Side-chain replacements in a minibinder against a fungal cupin protein

The target was an (S)-ureidoglycine aminohydrolase cupin domain-containing protein from leotiomyceta. Its sequence, possibly a single domain of the protein, was: MGSILSRVSSNSKNTTTTAKEAKMAPVGMTYYEKAQSTFKPPLIANENAFLGDISSSEKNDADKPISCGLYRLEKGTPLVYEYTYHEMKIILEGEFEISDETGQKVTAKPGDVFYFPKGAKITFTTPSYGLAFYTGQRKEGAA

The site consisted mostly of loops, with small contributions from a strand and a helix. The binder, an 82-residue minibinder, faced it with two helices and started as: NELEEELADLQYQLAVAQKMLRKAQRDERELERQQRENAGDGELAAQIAEDLSAVRMIIKRKKEAITHIKRLIRKVKRKIAQ

A model of the two together, with the target as the first chain:
């Protein structure tokens, strides 16, 4: 399930097939039309940090699920985030200042890609707003 | 009616956060059971402890978010009553 503003996802069909005709049913994809403009992530921290999953593989892979969605930060309180999972992120709009505990600090702009390893403690700020898409190796809603 | 739409959106956000909190709390209870059952297996016990730390962090985040959303709901309700 996605967040408050996510589109309804399609469920795959369950099909029972005899052993003599062991034919795998086709696996469908799920399409989230214009998610960047239509999905509004809910508040997850402070006054200004919004994050919500659009889709998750958890129902199909409880052991190693991936969950994707949108992260929006407005100007305000820095978000300090400890990763207990691996995540990739691409910047879609606006800008962020992103820093880690090794002293790296990046002004992130649309098209920039980040890998946040499990164990990383990351600080996000913005002078205006930032919007990013992520995919993290975690259960739905576990951010 | 802009304020009523904002209130409905916040109430939905609250419901989602509460659902995710309950999910995380169920996961925590299961992990605590597994921890008791596997105290003698050092490698598995260490993995369970790491997973417990992660789920407790999620629980803390959800509780803090719920507090913020509830405050926003009260603010919007006051504006509607004006």

Binding was never measured; all structures and outcomes here were computed predictions.

In the starting model, binder helix 1 ran from target Lys40, Pro42 and Leu43 to Glu58 and the C-terminal loop, Lys139 to Ala143. Helix 2 also reached that loop, along with target Lys118, the Tyr81 to Thr84 stretch, Leu43, Ile44 and Asn46. Each candidate was made from and compared with the parent, meaning the best design so far.

H68T was likely an improvement, according to the prediction. On helix 2, binder His68 had rested against target Leu43 and Asn46, whereas threonine touched only Leu43. No contact was gained, so a compact side chain may simply have fitted beside this loop more easily than the ring. This candidate became the parent.

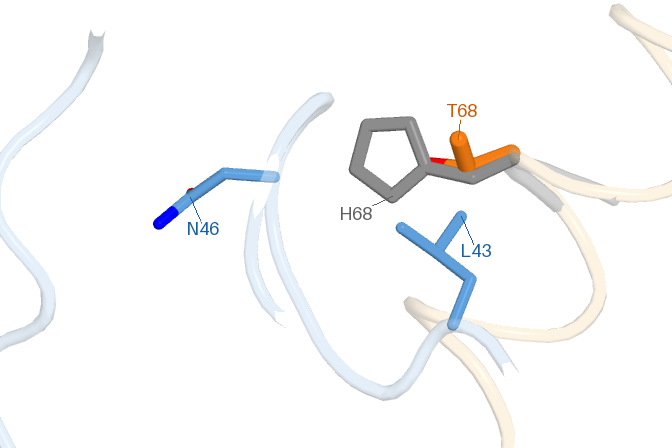
H68T beside target Leu43 and Asn46, with the old side chain gray, the new one orange and target residues blue. Throughout, dashed lines are the polar contacts of just the one model drawn; the text follows the consensus of the predictions, so the two can differ.

The predicted outcome of Q13N for engagement of the target was no change. On helix 1, binder Gln13 had touched target Pro42 and hydrogen-bonded to the Leu43 backbone. The shorter asparagine kept the proline contact but lost the bond, and binder Thr68 parted from Leu43. Neither loss seemed costly, and the parent kept glutamine.

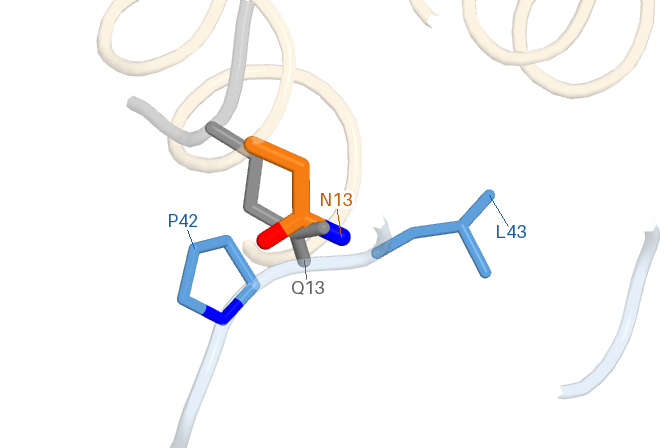
Q13N with target Pro42 and Leu43.

The binder with E30M was modelled as a hit comparable to the parent. Neither glutamate nor methionine made lasting contact with the target from this helix 1 position, which probably explained why trading a charge for a nonpolar chain mattered so little. The replacement was dropped.

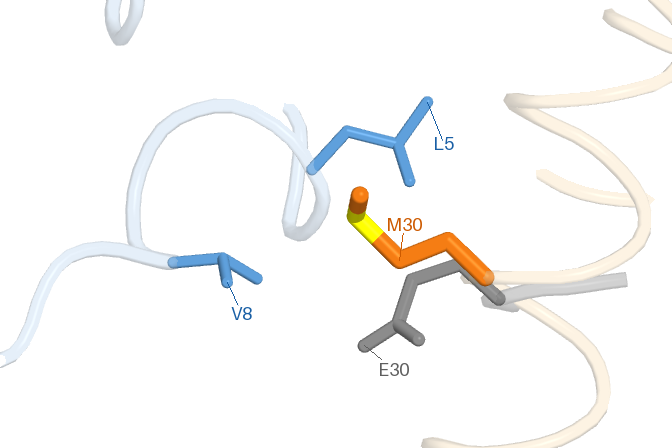
E30M with target Leu5 and Val8.

A65L was predicted to be a large setback. Binder Ala65, on helix 2, had sat against target Ile44. Leucine also reached Leu43, and binder Thr68 picked up Asn46, but the binder shifted on the target. Its Lys23 lost both a salt bridge to target Glu58 and a hydrogen bond to the Glu140 backbone, and its Asp27 lost a salt bridge to Lys139. The extra bulk apparently levered distant polar contacts apart. Alanine stayed.

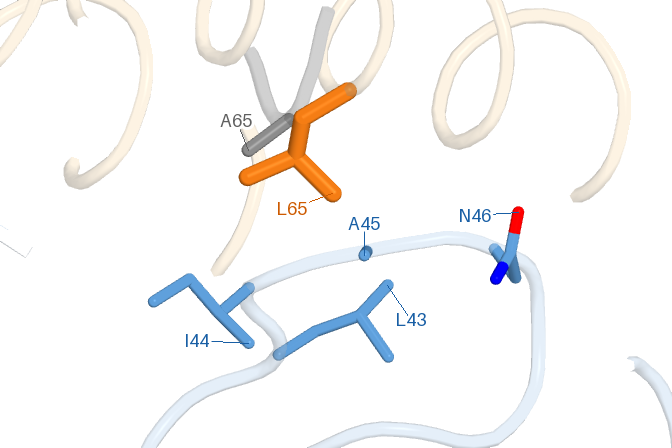
A65L with target Leu43, Ile44, Ala45 and Asn46.

For engagement of the target, the computed outcome of I58V was an improvement. On helix 2, binder Ile58 had lain against target Ala142 and Ala143. Valine kept only Ala142, while binder Arg61 gave up hydrogen bonds to target Tyr81 and the Glu82 backbone to touch Ala143 and bond to its backbone. Trimming the side chain may have left more room for the target's C-terminus. I58V joined H68T in the parent.

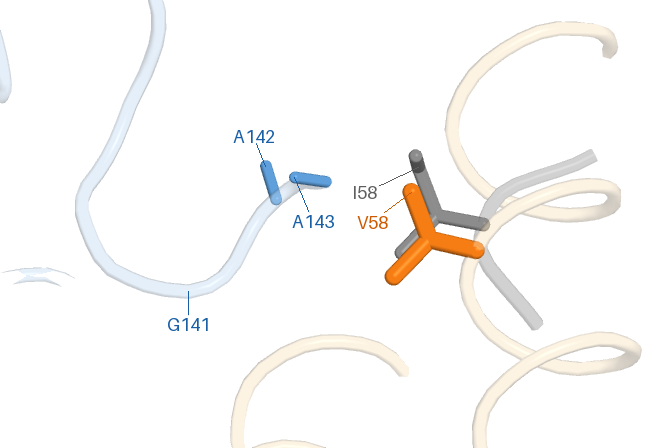
I58V with target Gly141, Ala142 and Ala143.

With M20L, the binder was predicted to be on a par with the parent. Leucine covered target Gly141 from helix 1 just as methionine had. Glycine leaves its backbone exposed, and either nonpolar side chain seemed able to lie over it. Methionine was retained.

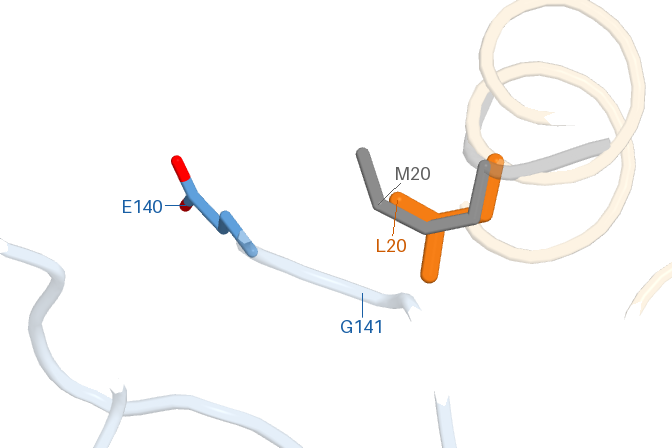
M20L with target Glu140 and Gly141.

V58N was likely a wash, going by the model. Asparagine preserved valine's contact with target Ala142 and added a hydrogen bond to the Gly141 backbone. The cost of stripping water from the amide may have offset that bond. The parent kept valine.

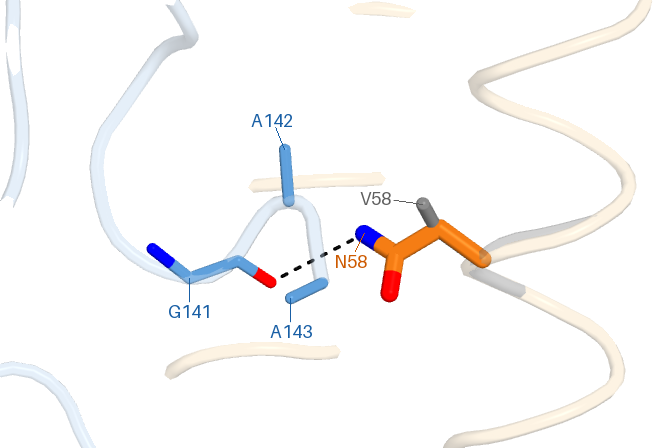
V58N with target Gly141, Ala142 and Ala143.

The expected outcome of R61L for target engagement was a loss. From helix 2, binder Arg61 had lain against target Tyr81 and Ala143 and hydrogen-bonded to the latter's backbone. Leucine only grazed Ile44, and binder Met57 came away from target Glu82. Leucine presumably lacked both the reach and the hydrogen-bond donors that this position used, so arginine stayed.

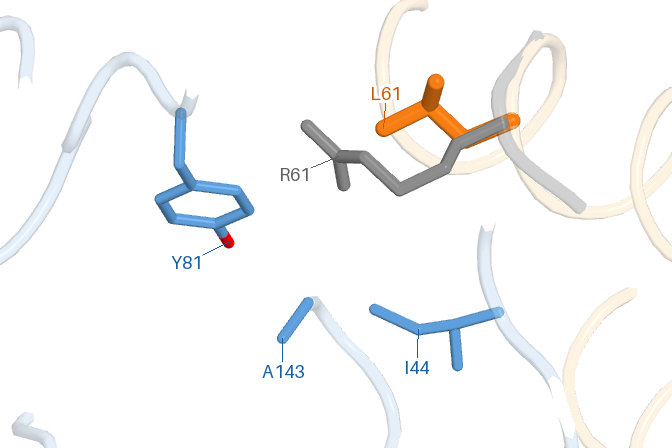
R61L with target Ile44, Tyr81 and Ala143.

The binder carrying D27T came out comparable to the parent in the prediction. Binder Asp27, on helix 1, had formed a salt bridge with target Lys139, which the neutral threonine hardly reached. Ion pairs open to water often contribute little, and this may have been such a pair. The replacement was not kept.

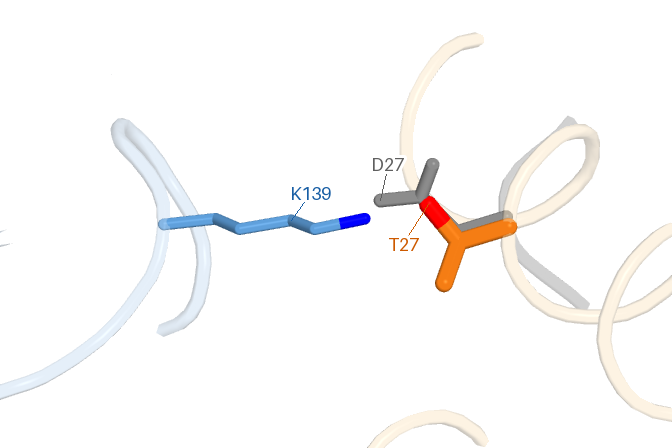
D27T with target Lys139.

T68I was computed to be a wash. Isoleucine held threonine's contact with target Leu43 and added Asn46, while binder Arg61 left target Ala143 and regained its hydrogen bonds to Tyr81 and the Glu82 backbone. Threonine and isoleucine both branch close to the backbone, so shape may have mattered more than polarity here. Threonine remained.

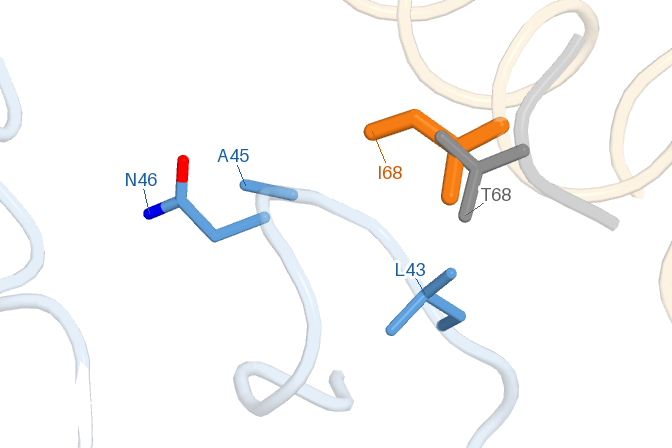
T68I with target Leu43, Ala45 and Asn46.

M57K brought no change in predicted engagement of the target. Binder Met57, on helix 2, had lain across target Glu82 and Thr84. Lysine merely brushed Glu82 and formed no salt bridge despite its opposite charge. Binder Met20 and Lys23 gained contact with target Glu140, perhaps compensating. The parent was unchanged.

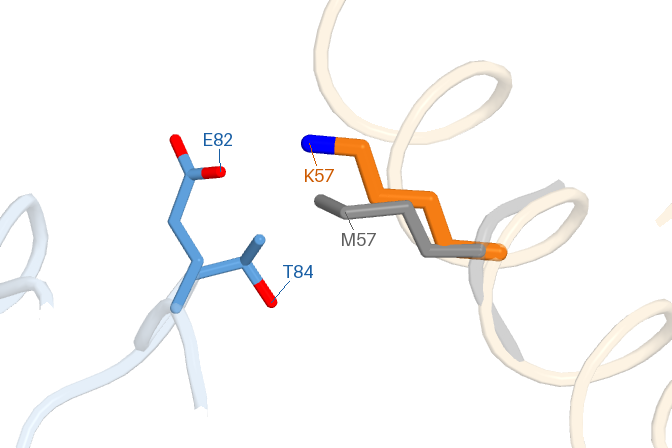
M57K with target Glu82 and Thr84.

The binder with Q13S was a stronger predicted hit than the parent. Serine kept glutamine's contact with target Pro42 and its hydrogen bond to the Leu43 backbone, and also nestled against Leu43. Binder Tyr12 now met Pro42, although binder Thr68 left Leu43, and Arg61 exchanged target Ala143 for hydrogen bonds to Tyr81 and the Glu82 backbone. Serine may have let helix 1 sit closer while preserving the bond that asparagine had lost. Q13S was carried forward with H68T+I58V.

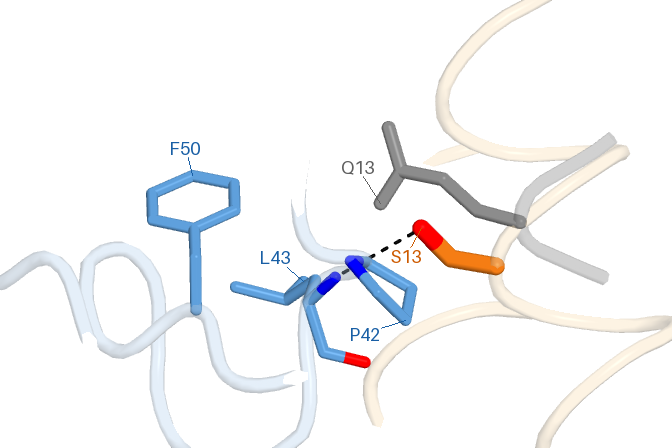
Q13S with target Pro42, Leu43 and Phe50.

M20A was likely neutral, as modelled. Alanine scarcely reached target Gly141, which methionine had covered, and binder Ala65 lost touch with target Ile44. Together with the leucine candidate, this suggested that little depended on bulk at binder position 20. Methionine again stayed.

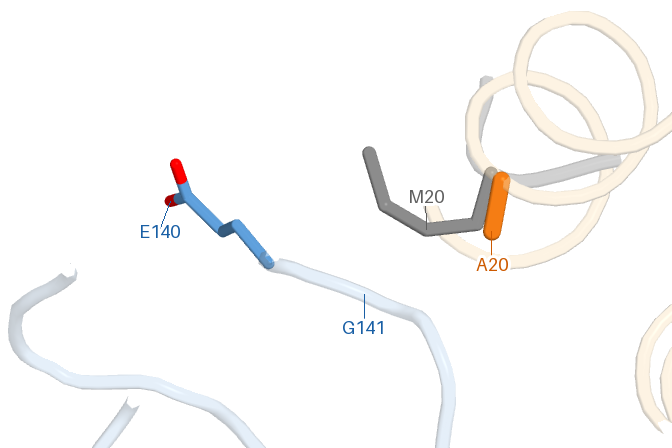
M20A with target Glu140 and Gly141.

The computed outcome of E5W for engagement was no change. Near the start of helix 1, binder Glu5 had no persistent partner on the target, and tryptophan found none either. A large aromatic ring seemed to offer nothing without a surface to lie on, and it was not adopted.

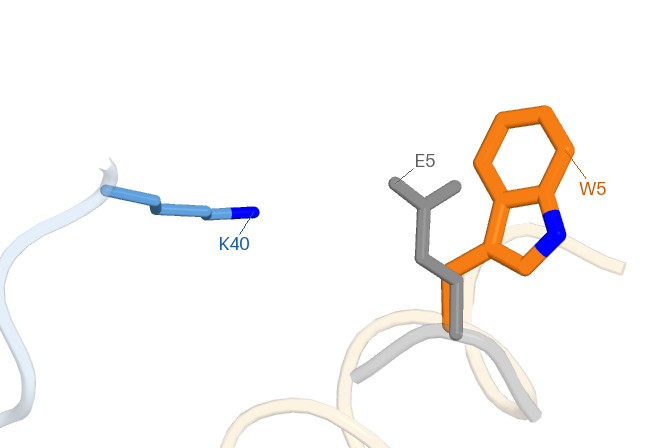
E5W with target Lys40.

With I69L, the binder was expected to be a hit much like the parent. On helix 2, binder Ile69 had only skimmed target Leu43. Leucine made fuller contact, but binder Ala65 lost target Ile44 and binder Thr68 lost target Asn46. Packing along the loop appeared to be redistributed with no net gain, and isoleucine was retained.

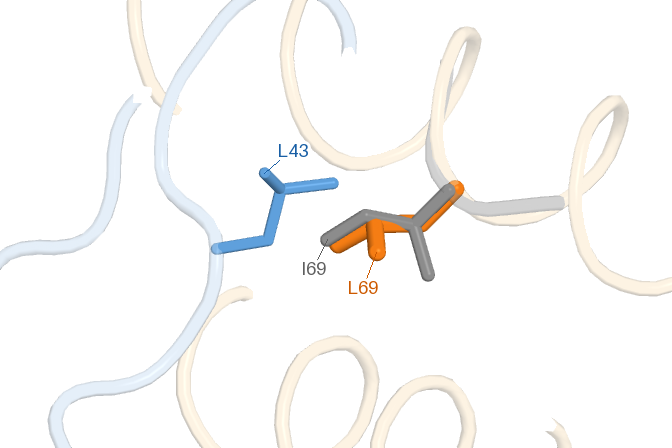
I69L with target Leu43.

E50P was predicted to be a wash. Binder Glu50, on helix 2, had leaned on target Lys118 and formed a salt bridge with it, whereas proline made no stable contact. Proline also tends to disturb helices, and the contacts did not explain the lack of a penalty. Glutamate stayed.

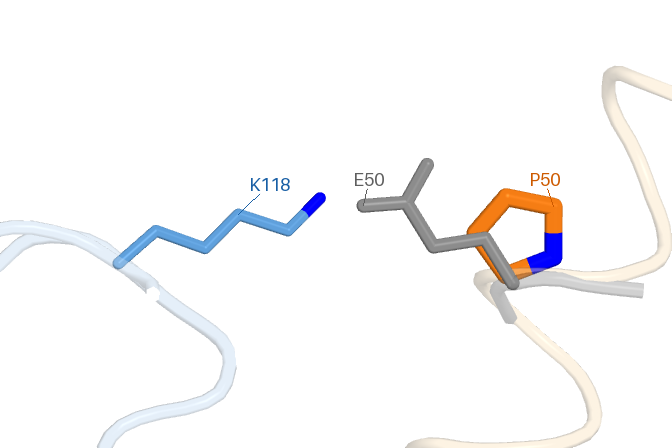
E50P with target Lys118.

The best design overall was H68T+I58V+Q13S, which was predicted to be far better than the start and had a confidently modelled interface. Its sequence was: NELEEELADLQYSLAVAQKMLRKAQRDERELERQQRENAGDGELAAQIAEDLSAVRMVIKRKKEAITTIKRLIRKVKRKIAQ

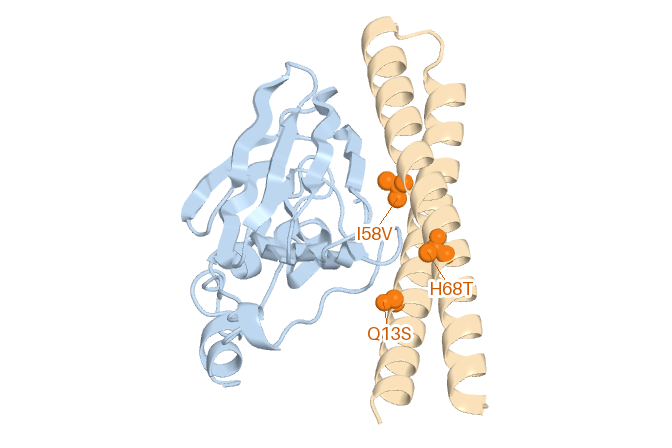
The final complex, with the target pale blue, the binder pale orange and the side chains changed by H68T+I58V+Q13S as orange spheres.

Taken together, the predictions favored compact side chains where the binder's helices met the target's loops. Along target Pro42 to Asn46, that meant a small hydrogen-bonding serine at binder position 13, alanine at 65, and threonine or isoleucine in preference to histidine at 68. Against target Ala142, valine or asparagine at position 58 was preferable to isoleucine. Position 61 instead favored the length and hydrogen-bond donors of arginine, which could reach target Tyr81 and the backbone of either Glu82 or Ala143.

Around these positions, the final model held salt bridges from binder Asp9, Lys23, Asp27 and Glu50 to target Lys40, Glu58, Lys139 and Lys118, respectively. The last two could each be given up without a predicted cost, and the first two were never tested alone. Binder positions 20, 57 and 69 tolerated the replacements tried, and nonpolar residues at 5 and 30 added nothing. The predictions argued against swapping binder Arg61 for a shorter nonpolar residue and, above all, against bulk at position 65, where extra local packing came with a displaced binder and the loss of polar contacts on its other helix.